# Side chains along a shared strand: a minibinder for an ArsR-type protein

The starting design is a 79-residue minibinder that lays its first strand alongside a strand of its target, an HTH arsR-type domain-containing protein, and rests its first helix against the pair. All structures and binding outcomes here are predictions, untested by experiment.

Target sequence: MADLERRLAALEAADRPAPGPKEGDLWALEGLKEQLAELKAAAGGVLFTGSVRLPTGELYAWQHGALTQGLLDADWAESAEVFAALGHPVRLRLLREVLGGRRTAAELAELDGMGTTGQIYHHLRQLTGAGWLHTTGRGRHEVPPGRVVPLLVALSTARN

Starting design: SYAKLNAEEKEELLDEILELLRDNGVNANFVAITKDDDGRVKVVAELSPVSDEFAEEITREIEEIMRRFGVEDLEIEFR

Modelled complex:
């Protein structure tokens, strides 16, 4: 009887998911605070990180930290065009489709609701000028590798 | 080739590259495994400043990791 009960308890424990990072667990914040203390950064800072697998099978590991004082001292107007480029539903959809593997204006033009071909080219130029896309040759576009996670972070923060 | 790796093997490959950088005290803003225009596998990383000699050593180590996963035709780009 005791052996059976022990085996049953082990099976029930094995059936439960292992503990892992949970929503509300501040493990990333605790790591940041350690770094900020080492830097003696009294005003603190921010940290963004991502581990992303795209539908294309491409992988991105990305991290960015910035000190609060450095951000407050920056020229914020220089960022306006970069943010404005994201402020359009067609451009956001184009970016999502490019992350999904569409690379050319012709491939993107196959999508319903994207506007005219001329409007698609206009949107691609706006995204390229702002650094959210670049051309890789032969009319292909991609999100620059260092911008993939930042784009997803921006989307995530805008939704909450 | 990279395409023959399953999802877990691809994650392990990236993890080995990240561990290599960490073990050598190299800070990276990002590491990506992506493709160039011809579909050839490309590793792109933005590293803290390192000497050219150290960058060459890290390149060789990444190539060795990739070879162990069966990926021999690749490009490595540091920014």
């Amino acid at each position: 009887m005791a052996d059976l009960e022990r085996r049953l308890a082990a099976l029930e424990a094995a059936d439960r998911p292992a503990p892992g990072p949970k929503e509300g667990d501040l493990w990333a914040l605790e790591g940041l605070k350690e770094q900020l203390a080492e830097l003696k950064a009294a005003a603190g800072g921010v940290l963004f990180t991502g581990s992303v697998r795209l539908p294309t099978g491409e992988l991105y590991a990305w991290q960015h930290g910035a000190l609060t004082q450095g951000l407050l001292d920056a020229d914020w107007a220089e960022s306006a065009e970069v943010f404005a480029a994201l402020g359009h539903p067609v451009r956001l959809r184009l970016l999502r489709e490019v992350l999904g593997g569409r690379r050319t204006a012709a491939e993107l033009a196959e999508l319903d609701g994207m506007g005219t071909t001329g409007q698609i080219y206009h949107h691609l130029r706006q995204l390229t000028g702002a650094g959210w896309l670049h051309t890789t040759g032969r009319g292909r576009h991609e999100v620059p590798p260092g911008r993939v996670v930042p784009l997803l972070v921006a989307l995530s923060t805008a939704r909450n | 080739s990279y395409a023959k790796l399953n999802a877990e093997e691809k994650e392990e490959l990236l993890d080995e590259i990240l561990e290599l950088l960490r073990d050598n005290g190299v800070n990276a803003n990002f590491v990506a495994i992506t493709k160039d225009d011809d579909g050839r596998v490309k590793v792109v990383a933005e590293l803290s400043p390192v000497s050219d000699e150290f960058a060459e050593e890290i390149t060789r180590e990444i190539e060795e990791i990739m070879r162990r996963f069966g990926v021999e035709d690749l490009e490595i780009e540091f920014r």

Backbone hydrogen bonds join binder Asn29, Val31 and Ile33 to target Gln63, Ala61 and Leu59, respectively. From the binder's helix, Leu14 and Leu18 cover target Leu59 and Ala61. Binder Phe30 lies against target Trp62, Pro145 and Gly146, while binder Ala32 and Thr34 meet target Tyr60 and Glu58. In the binder's loops, Tyr2 hydrogen-bonds to the backbone of target Gly57, and Asp37 to target Thr136.

Each variant makes one swap in the parent, the best binder so far, and is compared with it.

## The loops flanking the first strand

What happens with p.Gly39Asp, in the binder's second strand? Computed binding goes up sharply, and this variant becomes the parent. Neither residue keeps a consistent hold on the target here, so direct contacts do not explain the gain. Elsewhere, binder Leu14 reaches target Ala61 and binder Lys35 meets target Glu58, while binder Tyr2 loses its hydrogen bond. Replacing a flexible glycine may steady the neighbouring turn.

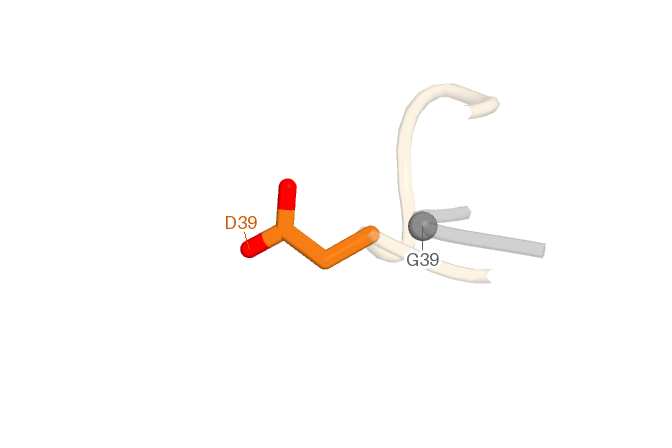
The p.Gly39Asp swap, old residue in gray and new in orange, with no target residue (blue in other close-ups) near enough to draw. Throughout, dashed lines are the polar contacts of just the one model drawn; only those that persist from model to model count as bonds in the text.

Does p.Asp37Glu, a longer acid in the loop after the first strand, make a difference? Computed binding stays about level, so Asp37 remains. Aspartate hydrogen-bonds to target Thr136 and forms a salt bridge with target Arg140, whereas glutamate simply leans against that arginine. Those polar links seem to contribute little.

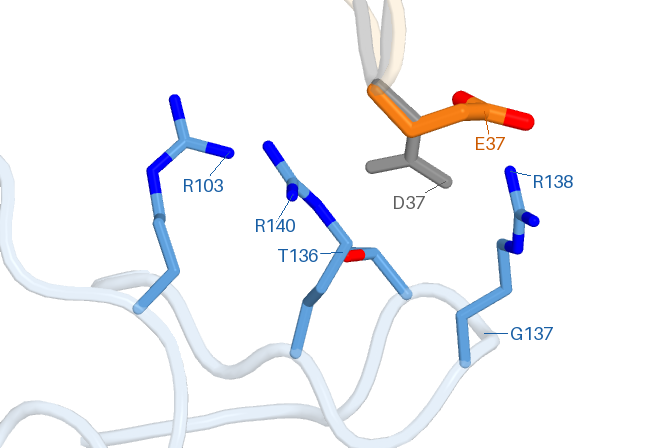
The p.Asp37Glu swap with target Arg103, Thr136, Gly137, Arg138 and Arg140.

What about p.Ala28Phe, in the loop leading into the strand? Computed binding goes up, and the swap is carried forward. Alanine only grazes target Gln63. Phenylalanine lies against both Ala61 and Gln63 of the target and makes a backbone hydrogen bond to the latter. Binder Asn27 and Asn29 also gain hydrogen bonds to that glutamine, suggesting that the ring fills spare room and settles the loop.

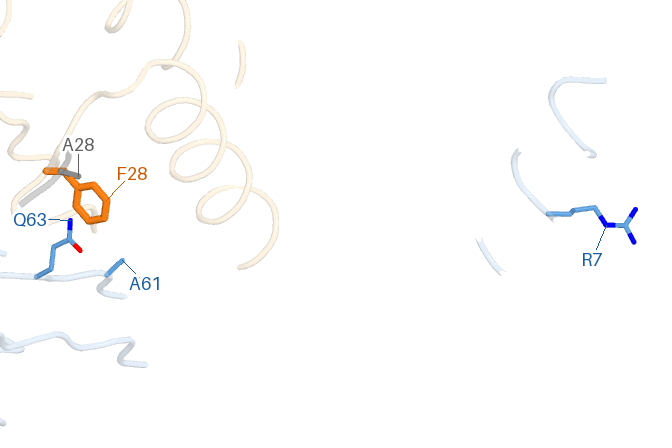
The p.Ala28Phe swap with target Arg7, Ala61 and Gln63.

## The paired strand and its surroundings

How does p.Asn29Arg fare at the start of the strand? There is no real change in computed binding, and the parent stands. Arginine keeps the backbone pairing with target Gln63, touches target Trp62 and His64, and hydrogen-bonds to the histidine. It gives up asparagine's additional bond to the Gln63 backbone, perhaps an even trade.

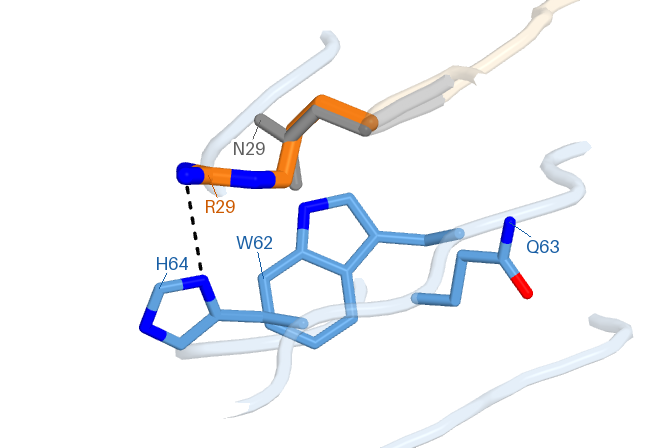
The p.Asn29Arg swap with target Trp62, Gln63 and His64.

What follows when p.Glu11Trp puts an aromatic ring on the first helix? Computed binding goes down steeply, so Glu11 stays. Glutamate forms a salt bridge with target Arg53 and touches target Leu59. Tryptophan touches both, plus target Ser51 and Val52, but cannot pair with the charge. Binder Leu14 also leaves target Ala61, and binder Asn27 and Asn29 lose hydrogen bonds to target Gln63. Lost charge and added bulk may both be responsible.

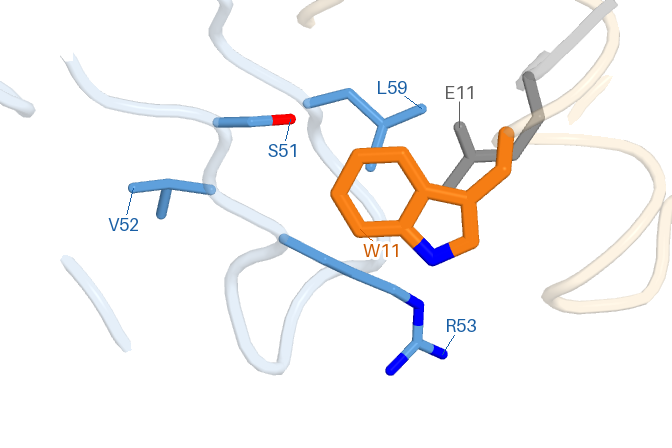
The p.Glu11Trp swap with target Ser51, Val52, Arg53 and Leu59.

And if p.Asp37Leu removes a charge from the loop after the strand? Computed binding holds steady, and the swap is set aside. In this parent, aspartate pairs with target Arg103 and hydrogen-bonds to target Thr136. Leucine rests against target Thr136 and Arg138, making a backbone hydrogen bond to the latter. With glutamate also tolerated, this position appears undemanding.

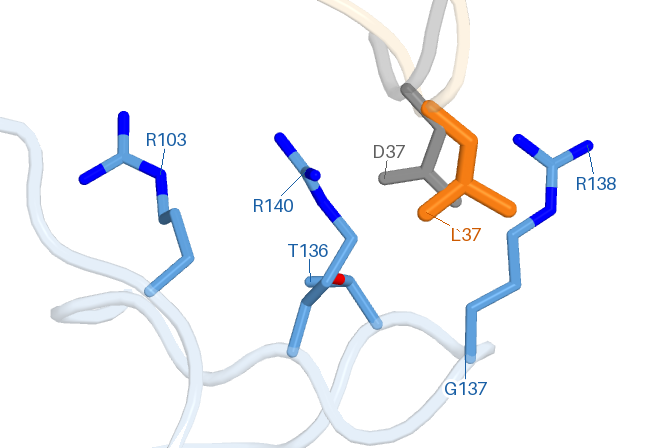
The p.Asp37Leu swap with target Arg103, Thr136, Gly137, Arg138 and Arg140.

Does lengthening the strand's amide with p.Asn29Gln matter? Computed binding hardly moves, and Asn29 is retained. Glutamine reproduces asparagine's hydrogen bonds to target Gln63, so the extra carbon apparently offers nothing new.

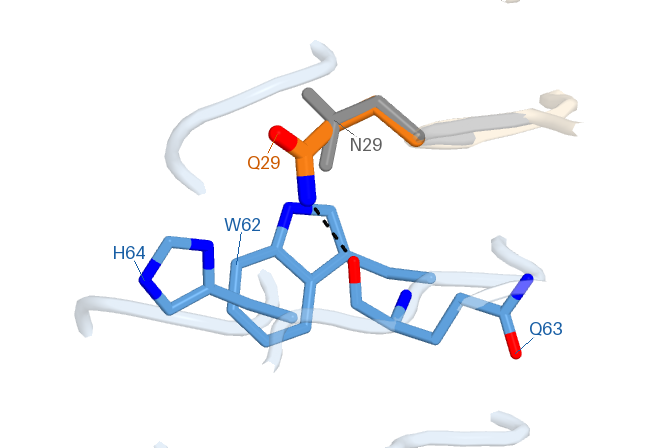
The p.Asn29Gln swap, the old binder overlaid on the new pose, with target Trp62, Gln63 and His64.

What does trimming the strand with p.Ile33Val do? It leaves computed binding much as it was, and the parent is unchanged. Valine loses side-chain contact with target Leu59 but preserves the backbone pairing. Next door, binder Thr34 exchanges a hydrogen bond to target Glu58 for contact with target Tyr60. Isoleucine and valine are both beta-branched and suit a strand, which may be enough here.

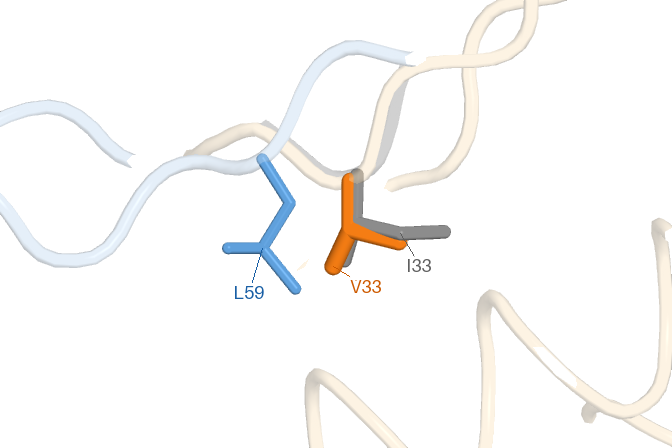
The p.Ile33Val swap with target Leu59.

What if p.Phe30Gly removes a strand side chain altogether? Computed binding is about the same, and Phe30 stays. The ring's contacts with target Trp62, Pro145 and Gly146 give way to a faint brush with target Ala61 and Trp62, and several links to target Gln63 disappear. Binder Glu46 now reaches target Trp62, but the contacts do not fully explain why so much loss costs so little.

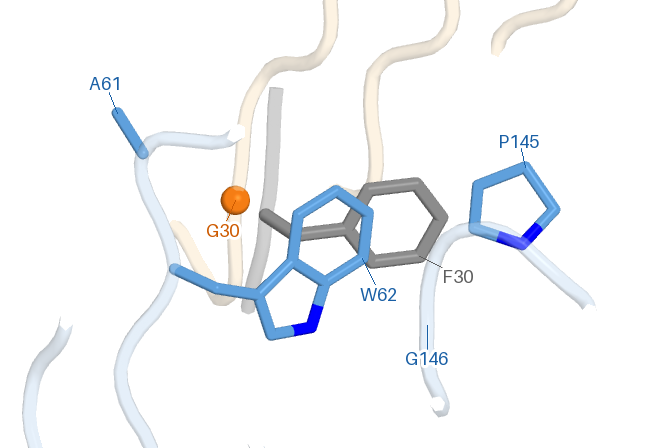
The p.Phe30Gly swap with target Ala61, Trp62, Pro145 and Gly146.

How does the middle of the strand respond to p.Val31Met? Computed binding goes down, and the parent keeps valine. The backbone pairing with target Ala61 survives, but binder Leu18 loses touch with that alanine, and binder Asn29 drops its additional bond to target Gln63. The longer methionine may crowd the space where helix meets strand.

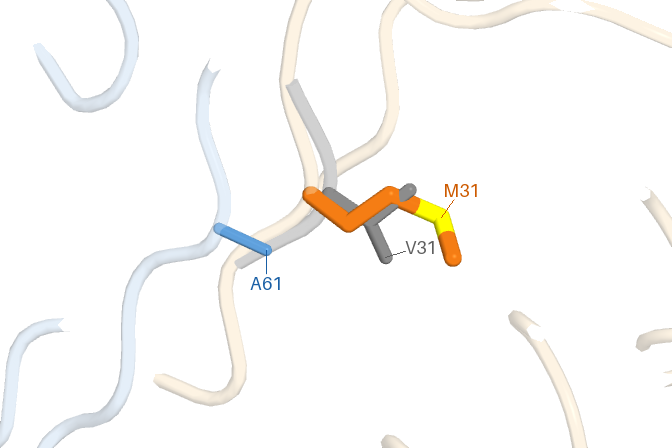
The p.Val31Met swap with target Ala61.

What comes of shortening a helix side chain with p.Leu14Ala? Down goes computed binding, by a wide margin, and the swap is dropped. Leucine spans target Leu59 and Ala61, whereas alanine scarcely reaches the first. Binder Lys10 moves against target Leu59, apparently a poor substitute for leucine's hydrophobic cover.

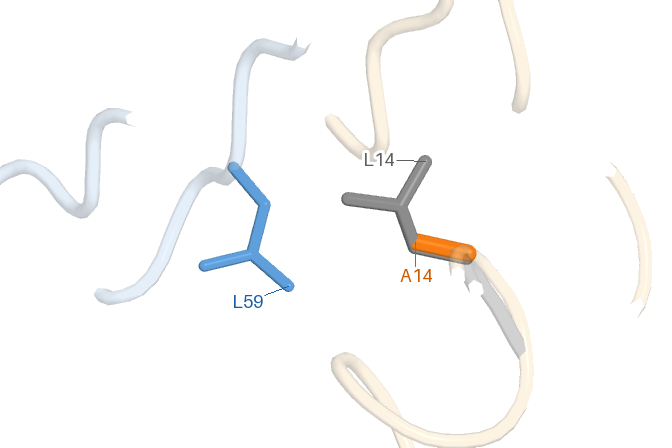
The p.Leu14Ala swap, the old binder overlaid on the new pose, with target Leu59.

Is the loop after the strand sensitive to p.Asp38Glu? Computed binding is essentially unchanged, so Asp38 remains. Aspartate's salt bridge with target Arg138 disappears, glutamate finds no lasting partner, and binder Asp37 loses its bond to target Thr136. Competition from water may make these loop interactions worth little.

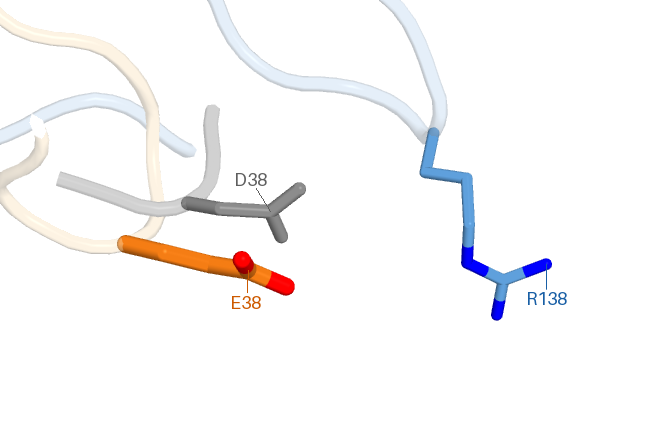
The p.Asp38Glu swap with target Arg138.

Back on the strand, what does p.Phe30Met bring? Computed binding neither rises nor falls appreciably, and the parent stands. Methionine keeps the contacts with target Trp62 and Pro145 but misses Gly146. Since glycine also serves here, covering this patch seems optional.

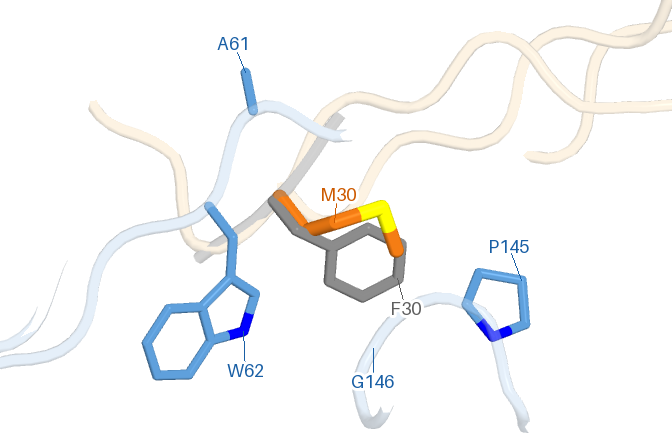
The p.Phe30Met swap with target Ala61, Trp62, Pro145 and Gly146.

## Around target Thr56 to Leu59

What is the effect of p.Lys10Ser, on the first helix? Computed binding stays put, and so does Lys10. Lysine only skims target Gly57 and Leu59, and serine skims Leu59 alone, so there is probably little to lose. Binder Thr34 shifts from target Glu58 to Tyr60 without evident cost.

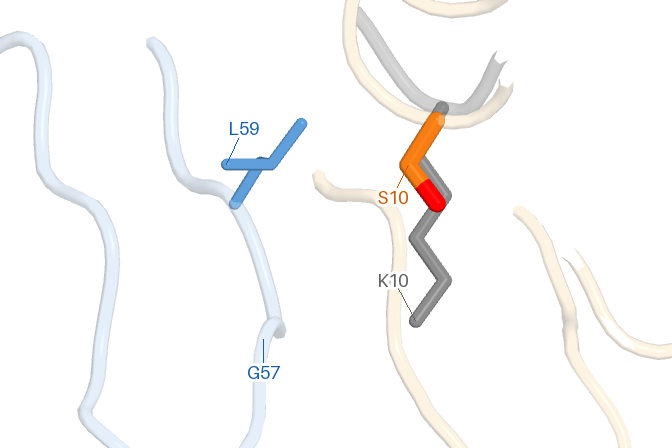
The p.Lys10Ser swap with target Gly57 and Leu59.

How about p.Lys35Leu, at the far end of the first strand? Computed binding goes down a long way, and the swap is discarded. Both residues touch target Glu58 and make a backbone hydrogen bond to it, so the local contacts do not explain the drop. Farther off, binder Leu14 leaves target Ala61, and binder Asn27 and Phe28 lose contacts with target Gln63, although binder Tyr2, Thr34 and Asp37 gain others. A branched, nonpolar side chain here may alter how the whole binder sits.

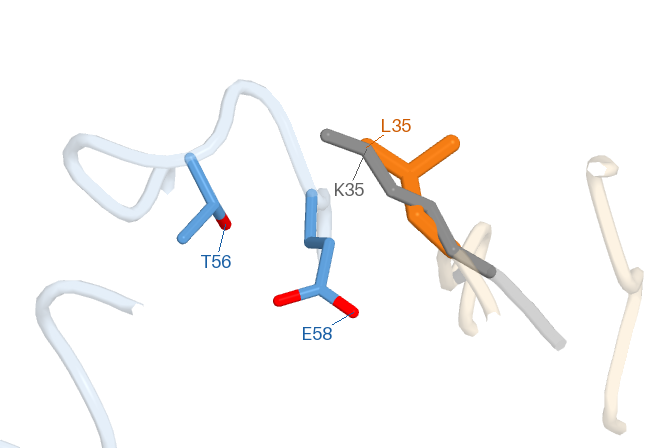
The p.Lys35Leu swap with target Thr56 and Glu58.

Does a ring on the helix, through p.Lys10Tyr, change things? Computed binding comes out similar, leaving the parent in place. Tyrosine settles against target Gly57 and Leu59, which lysine only approached, while binder Thr34 again moves from target Glu58 to Tyr60. Closer contact at this position brings no predicted reward.

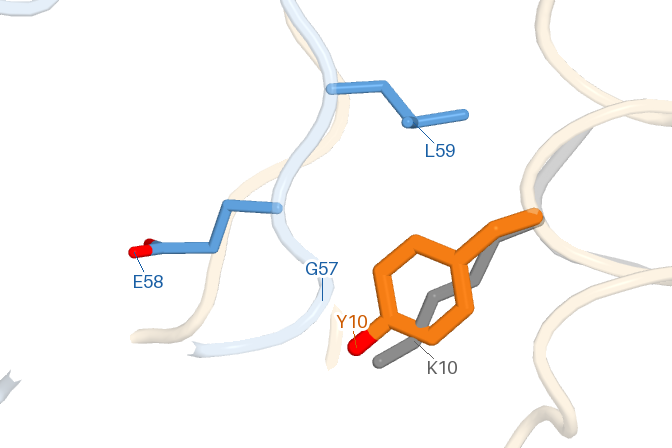
The p.Lys10Tyr swap with target Gly57, Glu58 and Leu59.

And with no side chain there, in p.Lys10Gly? Computed binding is again level, and lysine is kept. Glycine makes only glancing contact with target Leu59, and binder Thr34 shifts as before. Such different residues faring alike suggests that binder position 10 lies at the fringe of the interface.

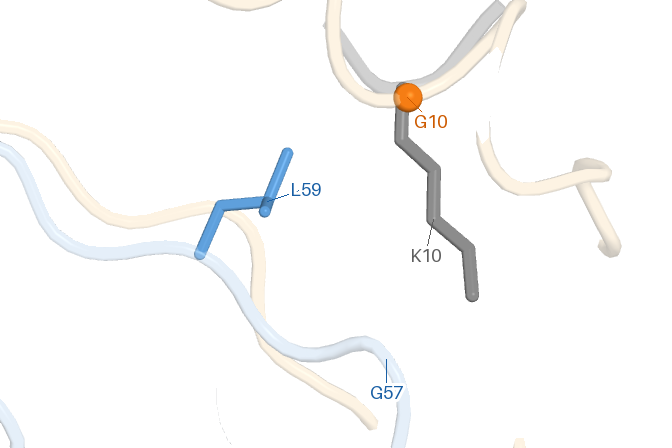
The p.Lys10Gly swap with target Gly57 and Leu59.

What does p.Lys35Tyr do at the end of the strand? Computed binding goes up, making this variant the parent. Tyrosine stays against target Glu58, though without the backbone hydrogen bond. It also lies against target Thr56 and hydrogen-bonds to its backbone. Lysine and tyrosine both have reach and a polar tip, which leucine lacks, and tyrosine's added grip on the target loop plausibly sets it ahead.

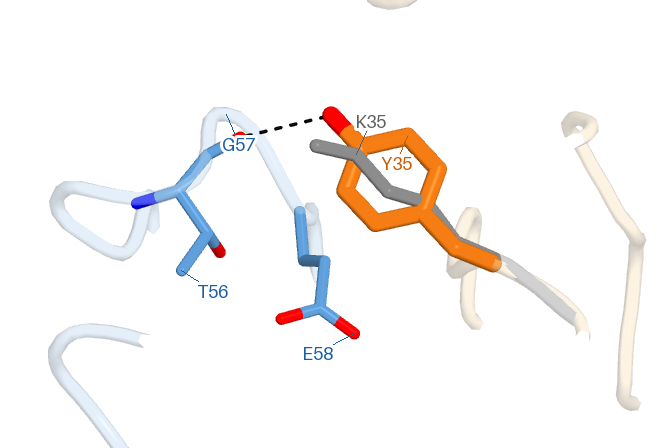
The p.Lys35Tyr swap with target Thr56, Gly57 and Glu58.

## The second strand

What happens when p.Glu46Val replaces an acid on the binder's second strand? Computed binding shows little change, and Glu46 is retained. Neither side chain engages the target consistently, which fits the neutral result.

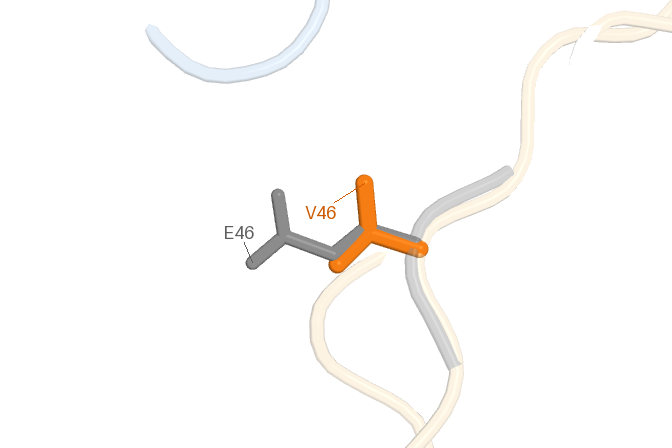
The p.Glu46Val swap, with no target residue near enough to draw.

## The whole interface

The best design overall is p.Ala28Phe + p.Lys35Tyr + p.Gly39Asp, with computed binding far above that of the start and a confidently predicted interface.

Final design: SYAKLNAEEKEELLDEILELLRDNGVNFNFVAITYDDDDRVKVVAELSPVSDEFAEEITREIEEIMRRFGVEDLEIEFR

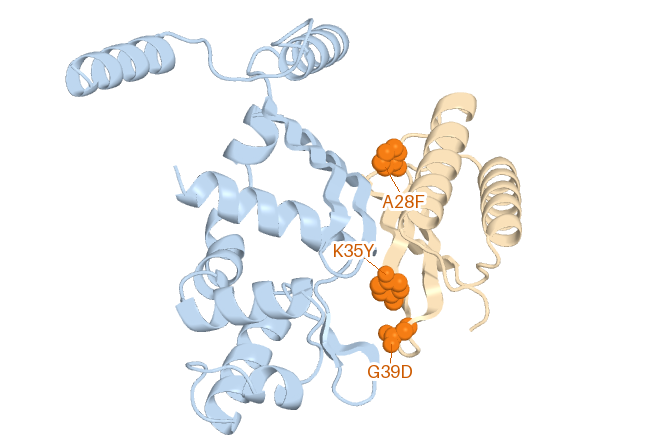
The final complex, target in pale blue and binder in pale orange, with the side chains from p.Ala28Phe + p.Lys35Tyr + p.Gly39Asp as orange spheres.

What, then, does this target want? The predictions favor a strand whose positions 29, 31 and 33 pair with the backbone of target Gln63, Ala61 and Leu59, with a compact valine at 31. On the binder's helix, they favor a leucine-sized hydrophobic residue at 14, covering target Leu59 and Ala61, and an acid at 11 facing target Arg53.

Aromatic residues are favored at both ends of the binder's strand: phenylalanine at 28, against target Ala61 and Gln63, and tyrosine at 35, reaching target Thr56. Aspartate is strongly preferred to glycine at binder position 39. It forms a salt bridge with target Arg103 in the final model, although its predicted benefit appears before that contact does.

Binder positions 10, 29, 30, 33, 37, 38 and 46 tolerate the individual swaps tried, even when contacts come and go. The changes to avoid, by these predictions, are tryptophan in place of the acid at 11, alanine at 14, methionine at 31 and leucine at 35.